The target is a bacterial YbaK/aminoacyl-tRNA synthetase-associated domain-containing protein.

Target sequence: MSFESVKAHFKQWNREDDVMEFETLTATVEQAADTIGVIPARIAKTLSFRGEGEKAILIVAAGDAKIDNKKFRHTFGFKARMLTPDEVLEQTGHVIGGVCPFGLKNEMDVYLDVSMKRFETLFPACGSPNSAIELTCDELFQYSFAKGWVDVCKGWEEAGFRETVVVNNDRL

Starting binder sequence: REELERKMREILDYYAEMLGYTEKQKAVIEELIAMGFETWTKRQVKDAMRSRGITDDDIIDMASFFEPFYPDGDDDEDFEDFR

Structure prediction before any mutation:
Amino acid sequence: MSFESVKAHFKQWNREDDVMEFETLTATVEQAADTIGVIPARIAKTLSFRGEGEKAILIVAAGDAKIDNKKFRHTFGFKARMLTPDEVLEQTGHVIGGVCPFGLKNEMDVYLDVSMKRFETLFPACGSPNSAIELTCDELFQYSFAKGWVDVCKGWEEAGFRETVVVNNDRL
Amino acid sequence: REELERKMREILDYYAEMLGYTEKQKAVIEELIAMGFETWTKRQVKDAMRSRGITDDDIIDMASFFEPFYPDGDDDEDFEDFR
């Protein structure tokens, strides 16, 4: 249902065939990272919040990033109030585990968090708990109809990240 | 009561995944659900979290779970006020 709306969305750019379906779940950041074979930070998770006047907003962020409520309030001017599972389904048309900024049931403001700019490509979900697509940051911006980049997360800068060397992470 | 707790658990599971709650943070929230926190003031919730070793910074992060149960905002106390 919502997976089909996401595939229809990507037809605008002839990318519907780039949507991947997996035999295993991608419903959590860890499940998606294991299934796709990438580090959790490259999973793009989509969080939904109440906006002003009951209109929801979406924030897409790296899988290792946590919302920073102080940065959120500074950026948007109001307190972060995350949607409940029932509200997410009603507002986005997507089930939990498949929430993404594509093929949305209702019009929403989409923002992208700078935590994702660490990576050449990210893996957002595609409307089902076993789907994803690989996108560059520019493609994500274009295809999500994003309003802009924001800096509203924490926990992704602290570790002094070492870029994962592909050869060294082969087993692993 | 059972239905309310089930709904709270569904919300907790979702928020814990999306907001990165630790196992300790989830366990504390589960305990507060069982104690009927929704009948408490915001201050009582914060005190209960502090007594269980939750820092003020973590209380701010965990506030997202509790906020739906205190919708009026007329209470002078705020989960983000730690003074």

All structures and binding outcomes here were predicted by computation, and none was measured.

## Design 1: E10D/Y14R

In the starting binder, the initial reference, Y14 on helix 1 rested against target M82, P85, V88 and I96, while E10 only grazed P85. Predicted affinity decreased sharply, and no reliable binding mode emerged. Putting a charge into that nonpolar patch was the likelier cause, though the swaps were not separated.

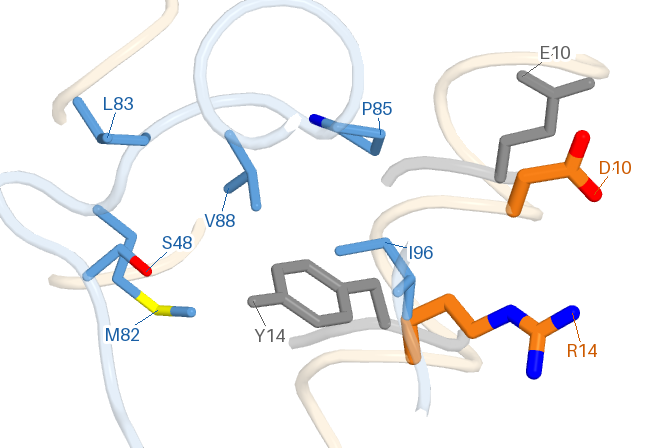
Y14R/E10D near target M82, P85, V88 and I96, with old side chains gray, new ones orange and target residues blue. Here and below, any dashes link polar atoms that lie close in one sampled model; a bond that most other predictions lack is treated as absent in the text.

## Design 2: Y14M/D78N

Binder Y14 covered the same patch, and loop residue D78 formed a salt bridge with target K79. The modelled interaction became much weaker. M14 reached only P85 and I96, neutral N78 hardly met K79, and binder Y15 lost its packing against target L83. Both thinner nonpolar coverage and the missing charge may have mattered.

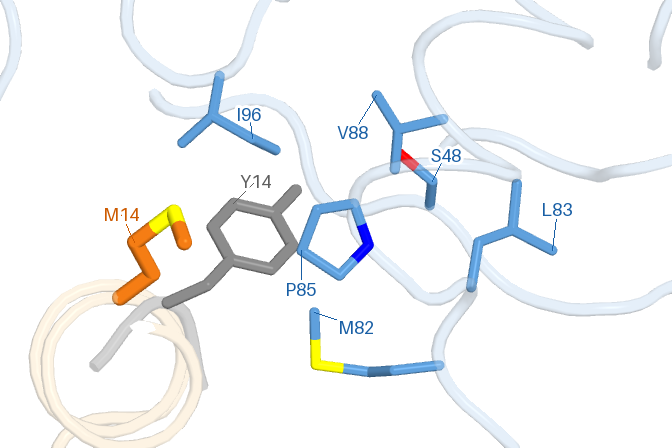
Y14M beside target M82, P85, V88 and I96.

## Design 3: E10L/D61I

Binder D61, on helix 4, paired with target K154, and E10 lay at the edge of P85. This design was inferior by the score. Neither new side chain found a lasting contact, so a salt bridge had apparently been given up for nothing.

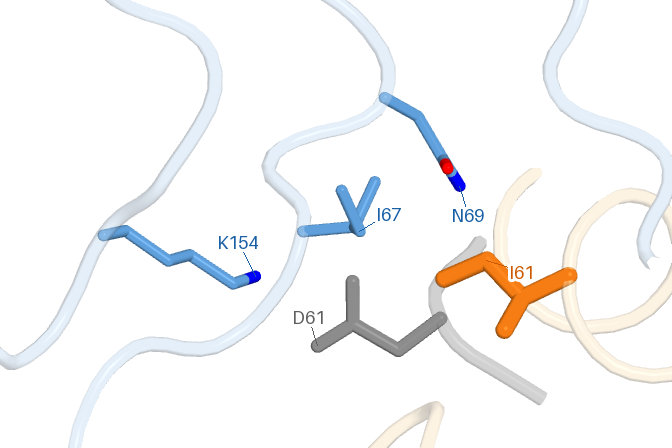
D61I near target I67, N69 and K154.

## Design 4: E10R/M18R

Binder M18, on helix 1, lay against target L47 and M82 and hydrogen-bonded to K45 through its backbone; E10 brushed P85. The swaps were predicted to boost binding, and this design became the reference.

R18 kept methionine's contacts and added a hydrogen bond to the backbone of target T46. Arginine plausibly suited this strand because its long stem can pack while its tip donates hydrogen bonds. R10 took over from binder K7 as the partner of target D86, and binder D57 gained a salt bridge with target K70. The credit could not be divided between the swaps.

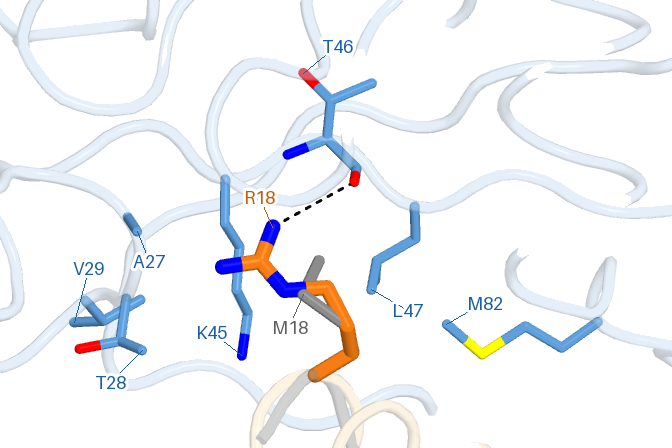
M18R beside target K45, T46, L47 and M82.

## Design 5: R18K/D78E

Binder R18 held target K45, T46, L47 and M82, and D78 now bridged both R73 and K79. The predicted effect was strongly negative. K18 still packed but missed T46, E78 kept only K79, and binder G20 lost its backbone bond to target K66. Although both charges were preserved, side-chain geometry seemed to matter.

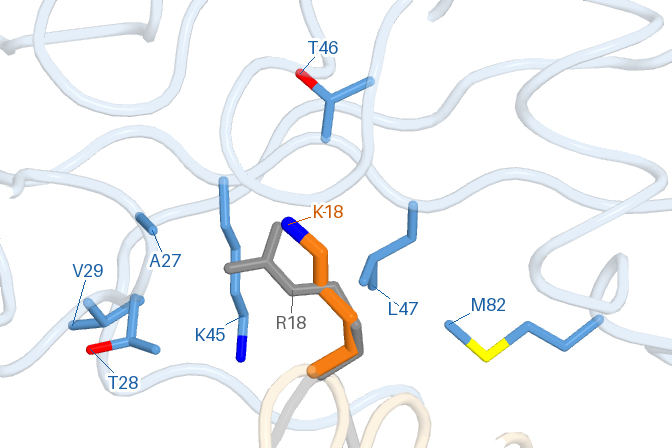
R18K beside target K45, T46, L47 and M82.

## Design 6: R10H/D78E

Binder R10 paired with target D86, and D78 with R73 and K79. Predicted affinity decreased. H10 settled against P85 without the salt bridge, and E78 again missed R73, suggesting that the shorter aspartate fitted the two basic residues better. The steeper fall in design 5 hinted that R18K had carried its own cost.

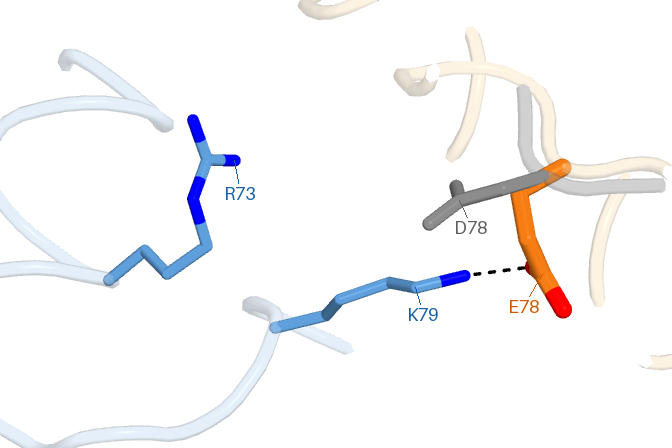
D78E near target R73 and K79.

## Design 7: Y15W/D72E

Binder Y15, on helix 1, touched target M82, L83 and T84 and hydrogen-bonded to the backbone of the first two. Loop residue D72 paired with target R81. The modelled interaction was essentially unchanged, and the reference stayed.

W15 preserved the packing and the L83 bond, while E72 drifted almost clear of R81. The contacts of binder Y14 with target M82 and binder D57 with target K70 also lapsed, apparently at little net cost.

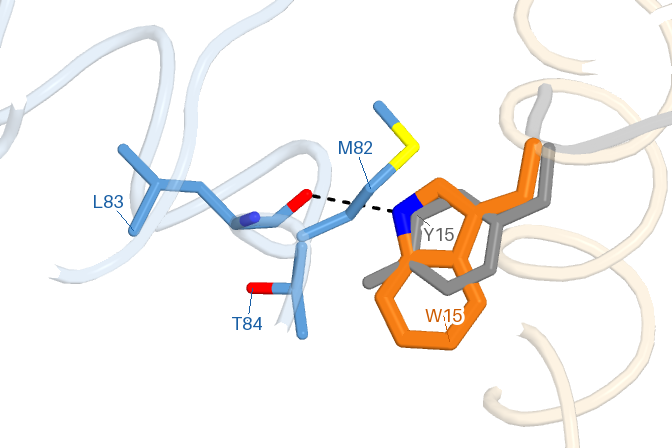
Y15W against target M82, L83 and T84.

## Design 8: Y15V/E80D

Binder Y15 lay along the target's M82–T84 loop, and E80, in the binder's tail, paired with target R73. By the score, this design tied with the reference and did not replace it. V15 touched only M82, and D80 retained R73. Helix 4 may have compensated for the missing ring, since binder I60 met target K70 and binder S64 engaged target A80 and M82.

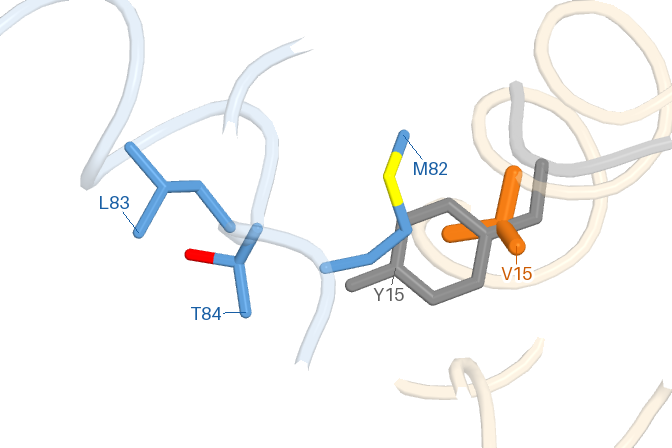
Y15V near target M82, L83 and T84.

## Design 9: I60V/S64N

On helix 4, binder I60 made a backbone hydrogen bond to target N69, which S64 only skimmed. The predicted effect was neutral, so neither swap was kept. V60 retained the bond, which needed no particular side chain. N64 added another to N69, perhaps offset by the loss of binder D57's pairing with target K70.

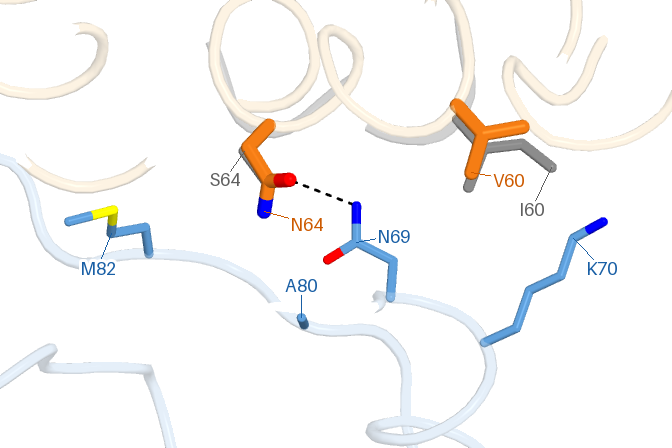
S64N/I60V near target N69, K70, A80 and M82.

## Design 10: Y14L/I60E

Binder Y14 spanned target M82, P85, V88 and I96, and I60's backbone bonded to N69. These swaps were predicted to diminish binding severely, leaving no trustworthy model of the complex. E60 may have contributed, but arginine, methionine and leucine at position 14 had each accompanied a large loss, pointing to a need for the broad ring.

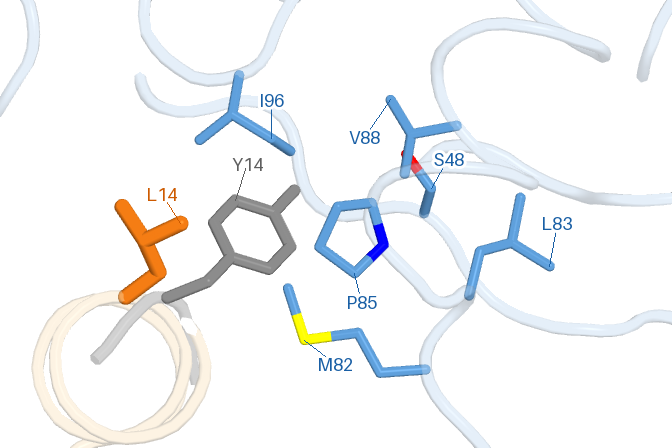
Y14L near target M82, P85, V88 and I96.

## Design 11: Y15F/P68V

Binder Y15 packed and hydrogen-bonded along target M82–T84, whereas P68, on helix 4, had no consistent partner. The modelled interaction grew stronger, making this design the reference.

F15 stayed against M82 and L83 without the hydrogen bonds, V68 reached T84, and binder E67 added packing against target K79. The tyrosine hydroxyl therefore looked dispensable. Removing proline may also have steadied helix 4, but neither swap was tested alone.

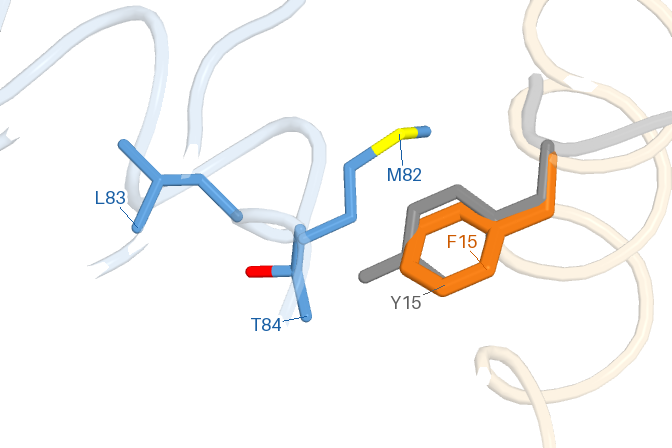
Y15F against target M82, L83 and T84.

## Design 12: L19Q/E80I

Binder L19, on helix 1, nestled against target I67 and M82, and E80 paired with R73. The result was inferior by the score. Q19 still touched I67 and bonded to its backbone, but both it and binder Y14 lost M82. I80 lay against target N69, with no salt bridge.

Binder S64 traded a hydrogen bond to N69 for packing against target M82, and binder F82 met R73. These additions seemingly could not repay the lost packing and charge pair.

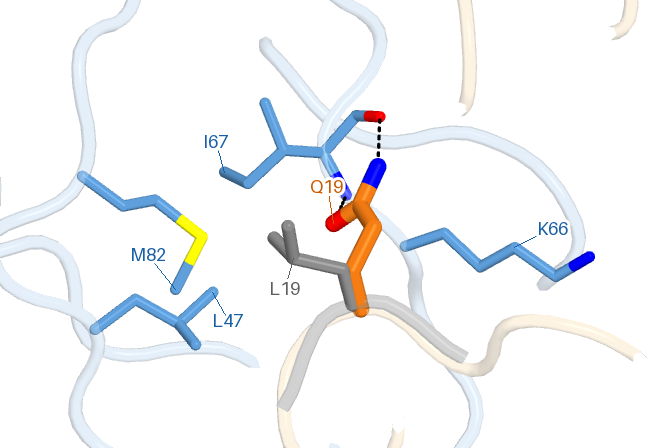
L19Q among target L47, K66, I67 and M82.

## Design 13: F15H/E67Y

Binder F15 touched target M82 and L83, while E67, on helix 4, leaned on K79 and formed salt bridges with K79 and R81. Predicted affinity held level, and the reference stood. H15 kept only M82. Y67 lay against both basic side chains, and binder S64 bonded to the backbone of target A80, which together may have made up for the salt bridges.

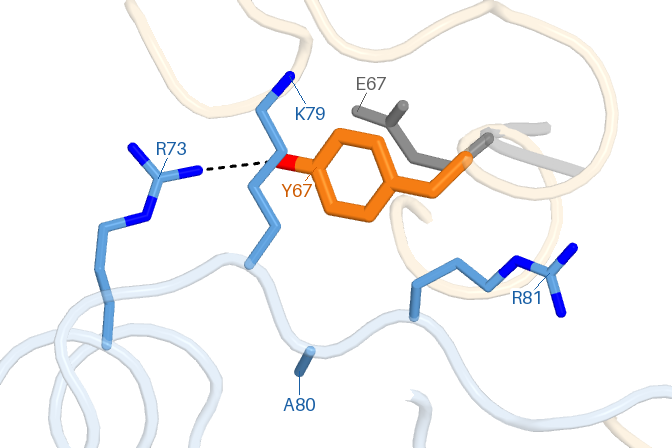
E67Y beside target K79, A80 and R81.

## Design 14: G20A/E67Q

Binder G20, in the loop after helix 1, by now scarcely met target K66, and E67 paired with K79 and R81. No appreciable change in binding was predicted, and the swaps were dropped. A20 remained marginal, and Q67 made only a backbone hydrogen bond to R81. The charge at binder position 67 again appeared optional, possibly because exposed salt bridges compete with water.

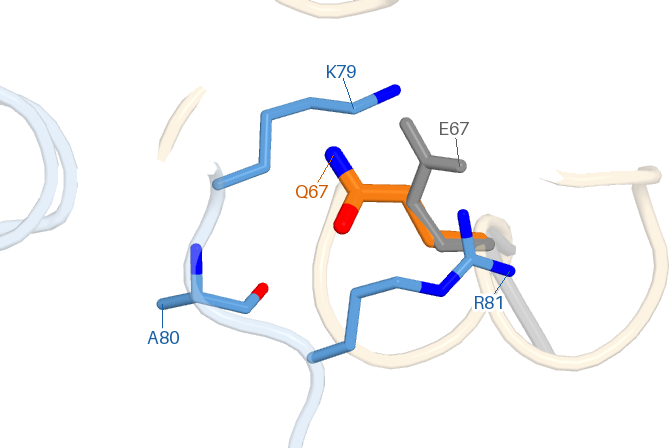
E67Q beside target K79, A80 and R81.

## Design 15: F15Q/G20Q

Binder F15 rested on target M82 and L83, and G20 sat at the fringe of K66. The predicted effect was negative. Q15 kept only M82, yet Q20 hydrogen-bonded to K45 and K66, binder L19 bonded to K66, and binder I60 touched target K70.

The contacts did not explain the decline, since valine and histidine at position 15 had also lost L83 without a net penalty. Glutamine's polarity there, or strain from replacing a loop glycine, might have been responsible.

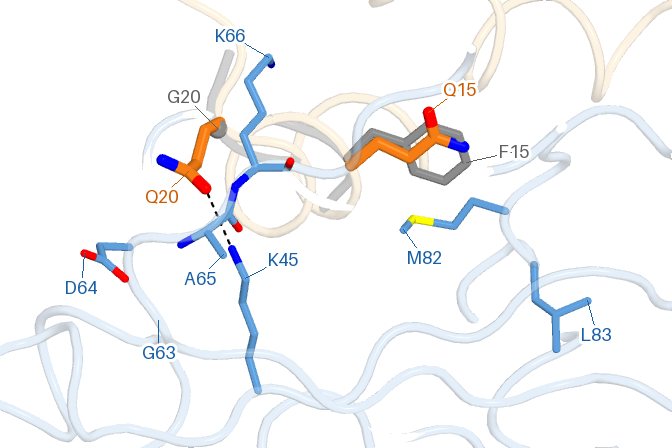
G20Q/F15Q near target K45, K66, M82 and L83.

## Design 16: I60V/S64Q

Binder I60's backbone and S64 both hydrogen-bonded to target N69 in this reference. The modelled interaction stayed about as strong, and nothing was carried forward. V60 merely packed against N69, while Q64 kept its bond and reached the backbone of target A80 and M82. That gain may have been cancelled as binder L19 lost target I67 and binder D78 lost target R73.

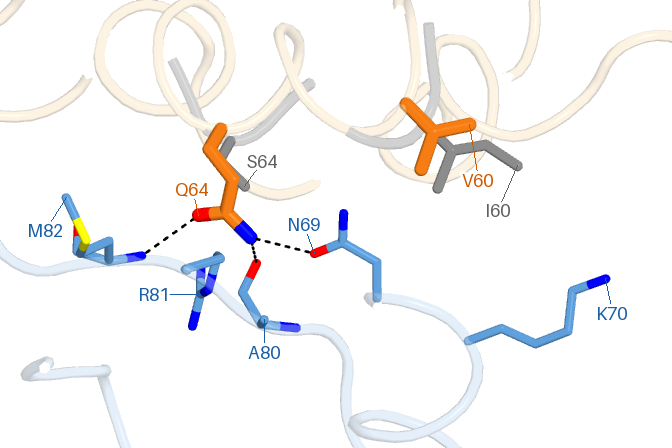
S64Q/I60V near target N69, A80, R81 and M82.

## Design 17: R10W/R18V

Binder R10 only brushed target P85 in this reference, while R18 engaged K45, T46, L47 and M82. Predicted affinity decreased. W10 lay against P85 and D86, and V18 kept everything except the T46 hydrogen bond. Lysine had also missed that bond, making its loss a plausible cause, although W10 could not be excluded.

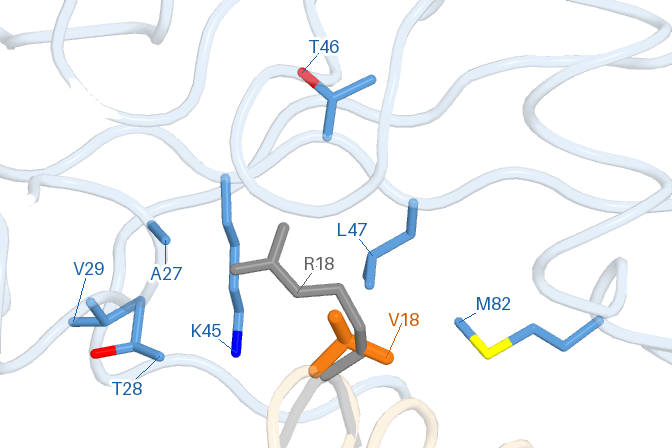
R18V beside target K45, T46, L47 and M82.

## The best design

Design 11, carrying E10R/Y15F/M18R/P68V, was best overall. It was far superior to the start by the score, and its interface was predicted with confidence.

Final binder sequence: REELERKMRRILDYFAERLGYTEKQKAVIEELIAMGFETWTKRQVKDAMRSRGITDDDIIDMASFFEVFYPDGDDDEDFEDFR

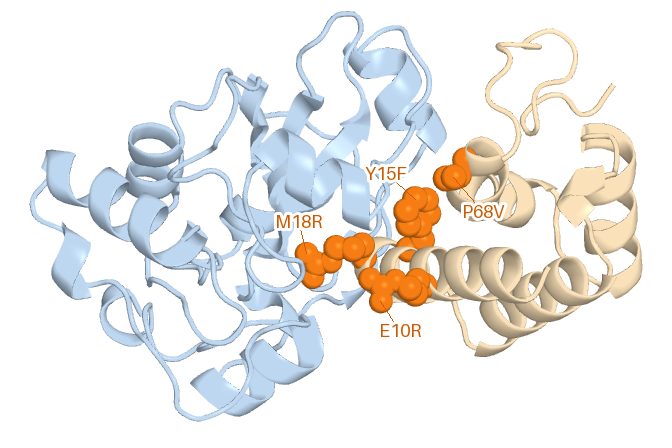
The final complex, with the target pale blue, the binder pale orange and side chains that differ from the start as orange spheres.

## What the target wants

The predictions favored a core built on binder helix 1: tyrosine at 14 over target M82, P85, V88 and I96, leucine at 19 against I67 and M82, and arginine at 18 reaching the T46 backbone. Binder I11 and E17, never varied, supported it at target T84 and T28–V29. Phenylalanine at 15 with valine at 68 suited the target's M82–T84 loop, though position 15 tolerated several sizes. Arginine at 10 was favored alongside R18, but its salt bridge did not persist.

Around that core, the models favored acidic binder residues facing basic target ones: aspartate at 61 for K154, aspartate at 78 for R73 and K79, and either acid at 80 for R73. Binder positions 64 and 67 were more permissive.

Because swaps came in pairs, each preference remained an inference. The predictions argued against replacing binder Y14, shortening R18, making L19 polar, lengthening D78, or exchanging those acids for nonpolar residues. Extra peripheral hydrogen bonds were no guarantee of stronger predicted binding.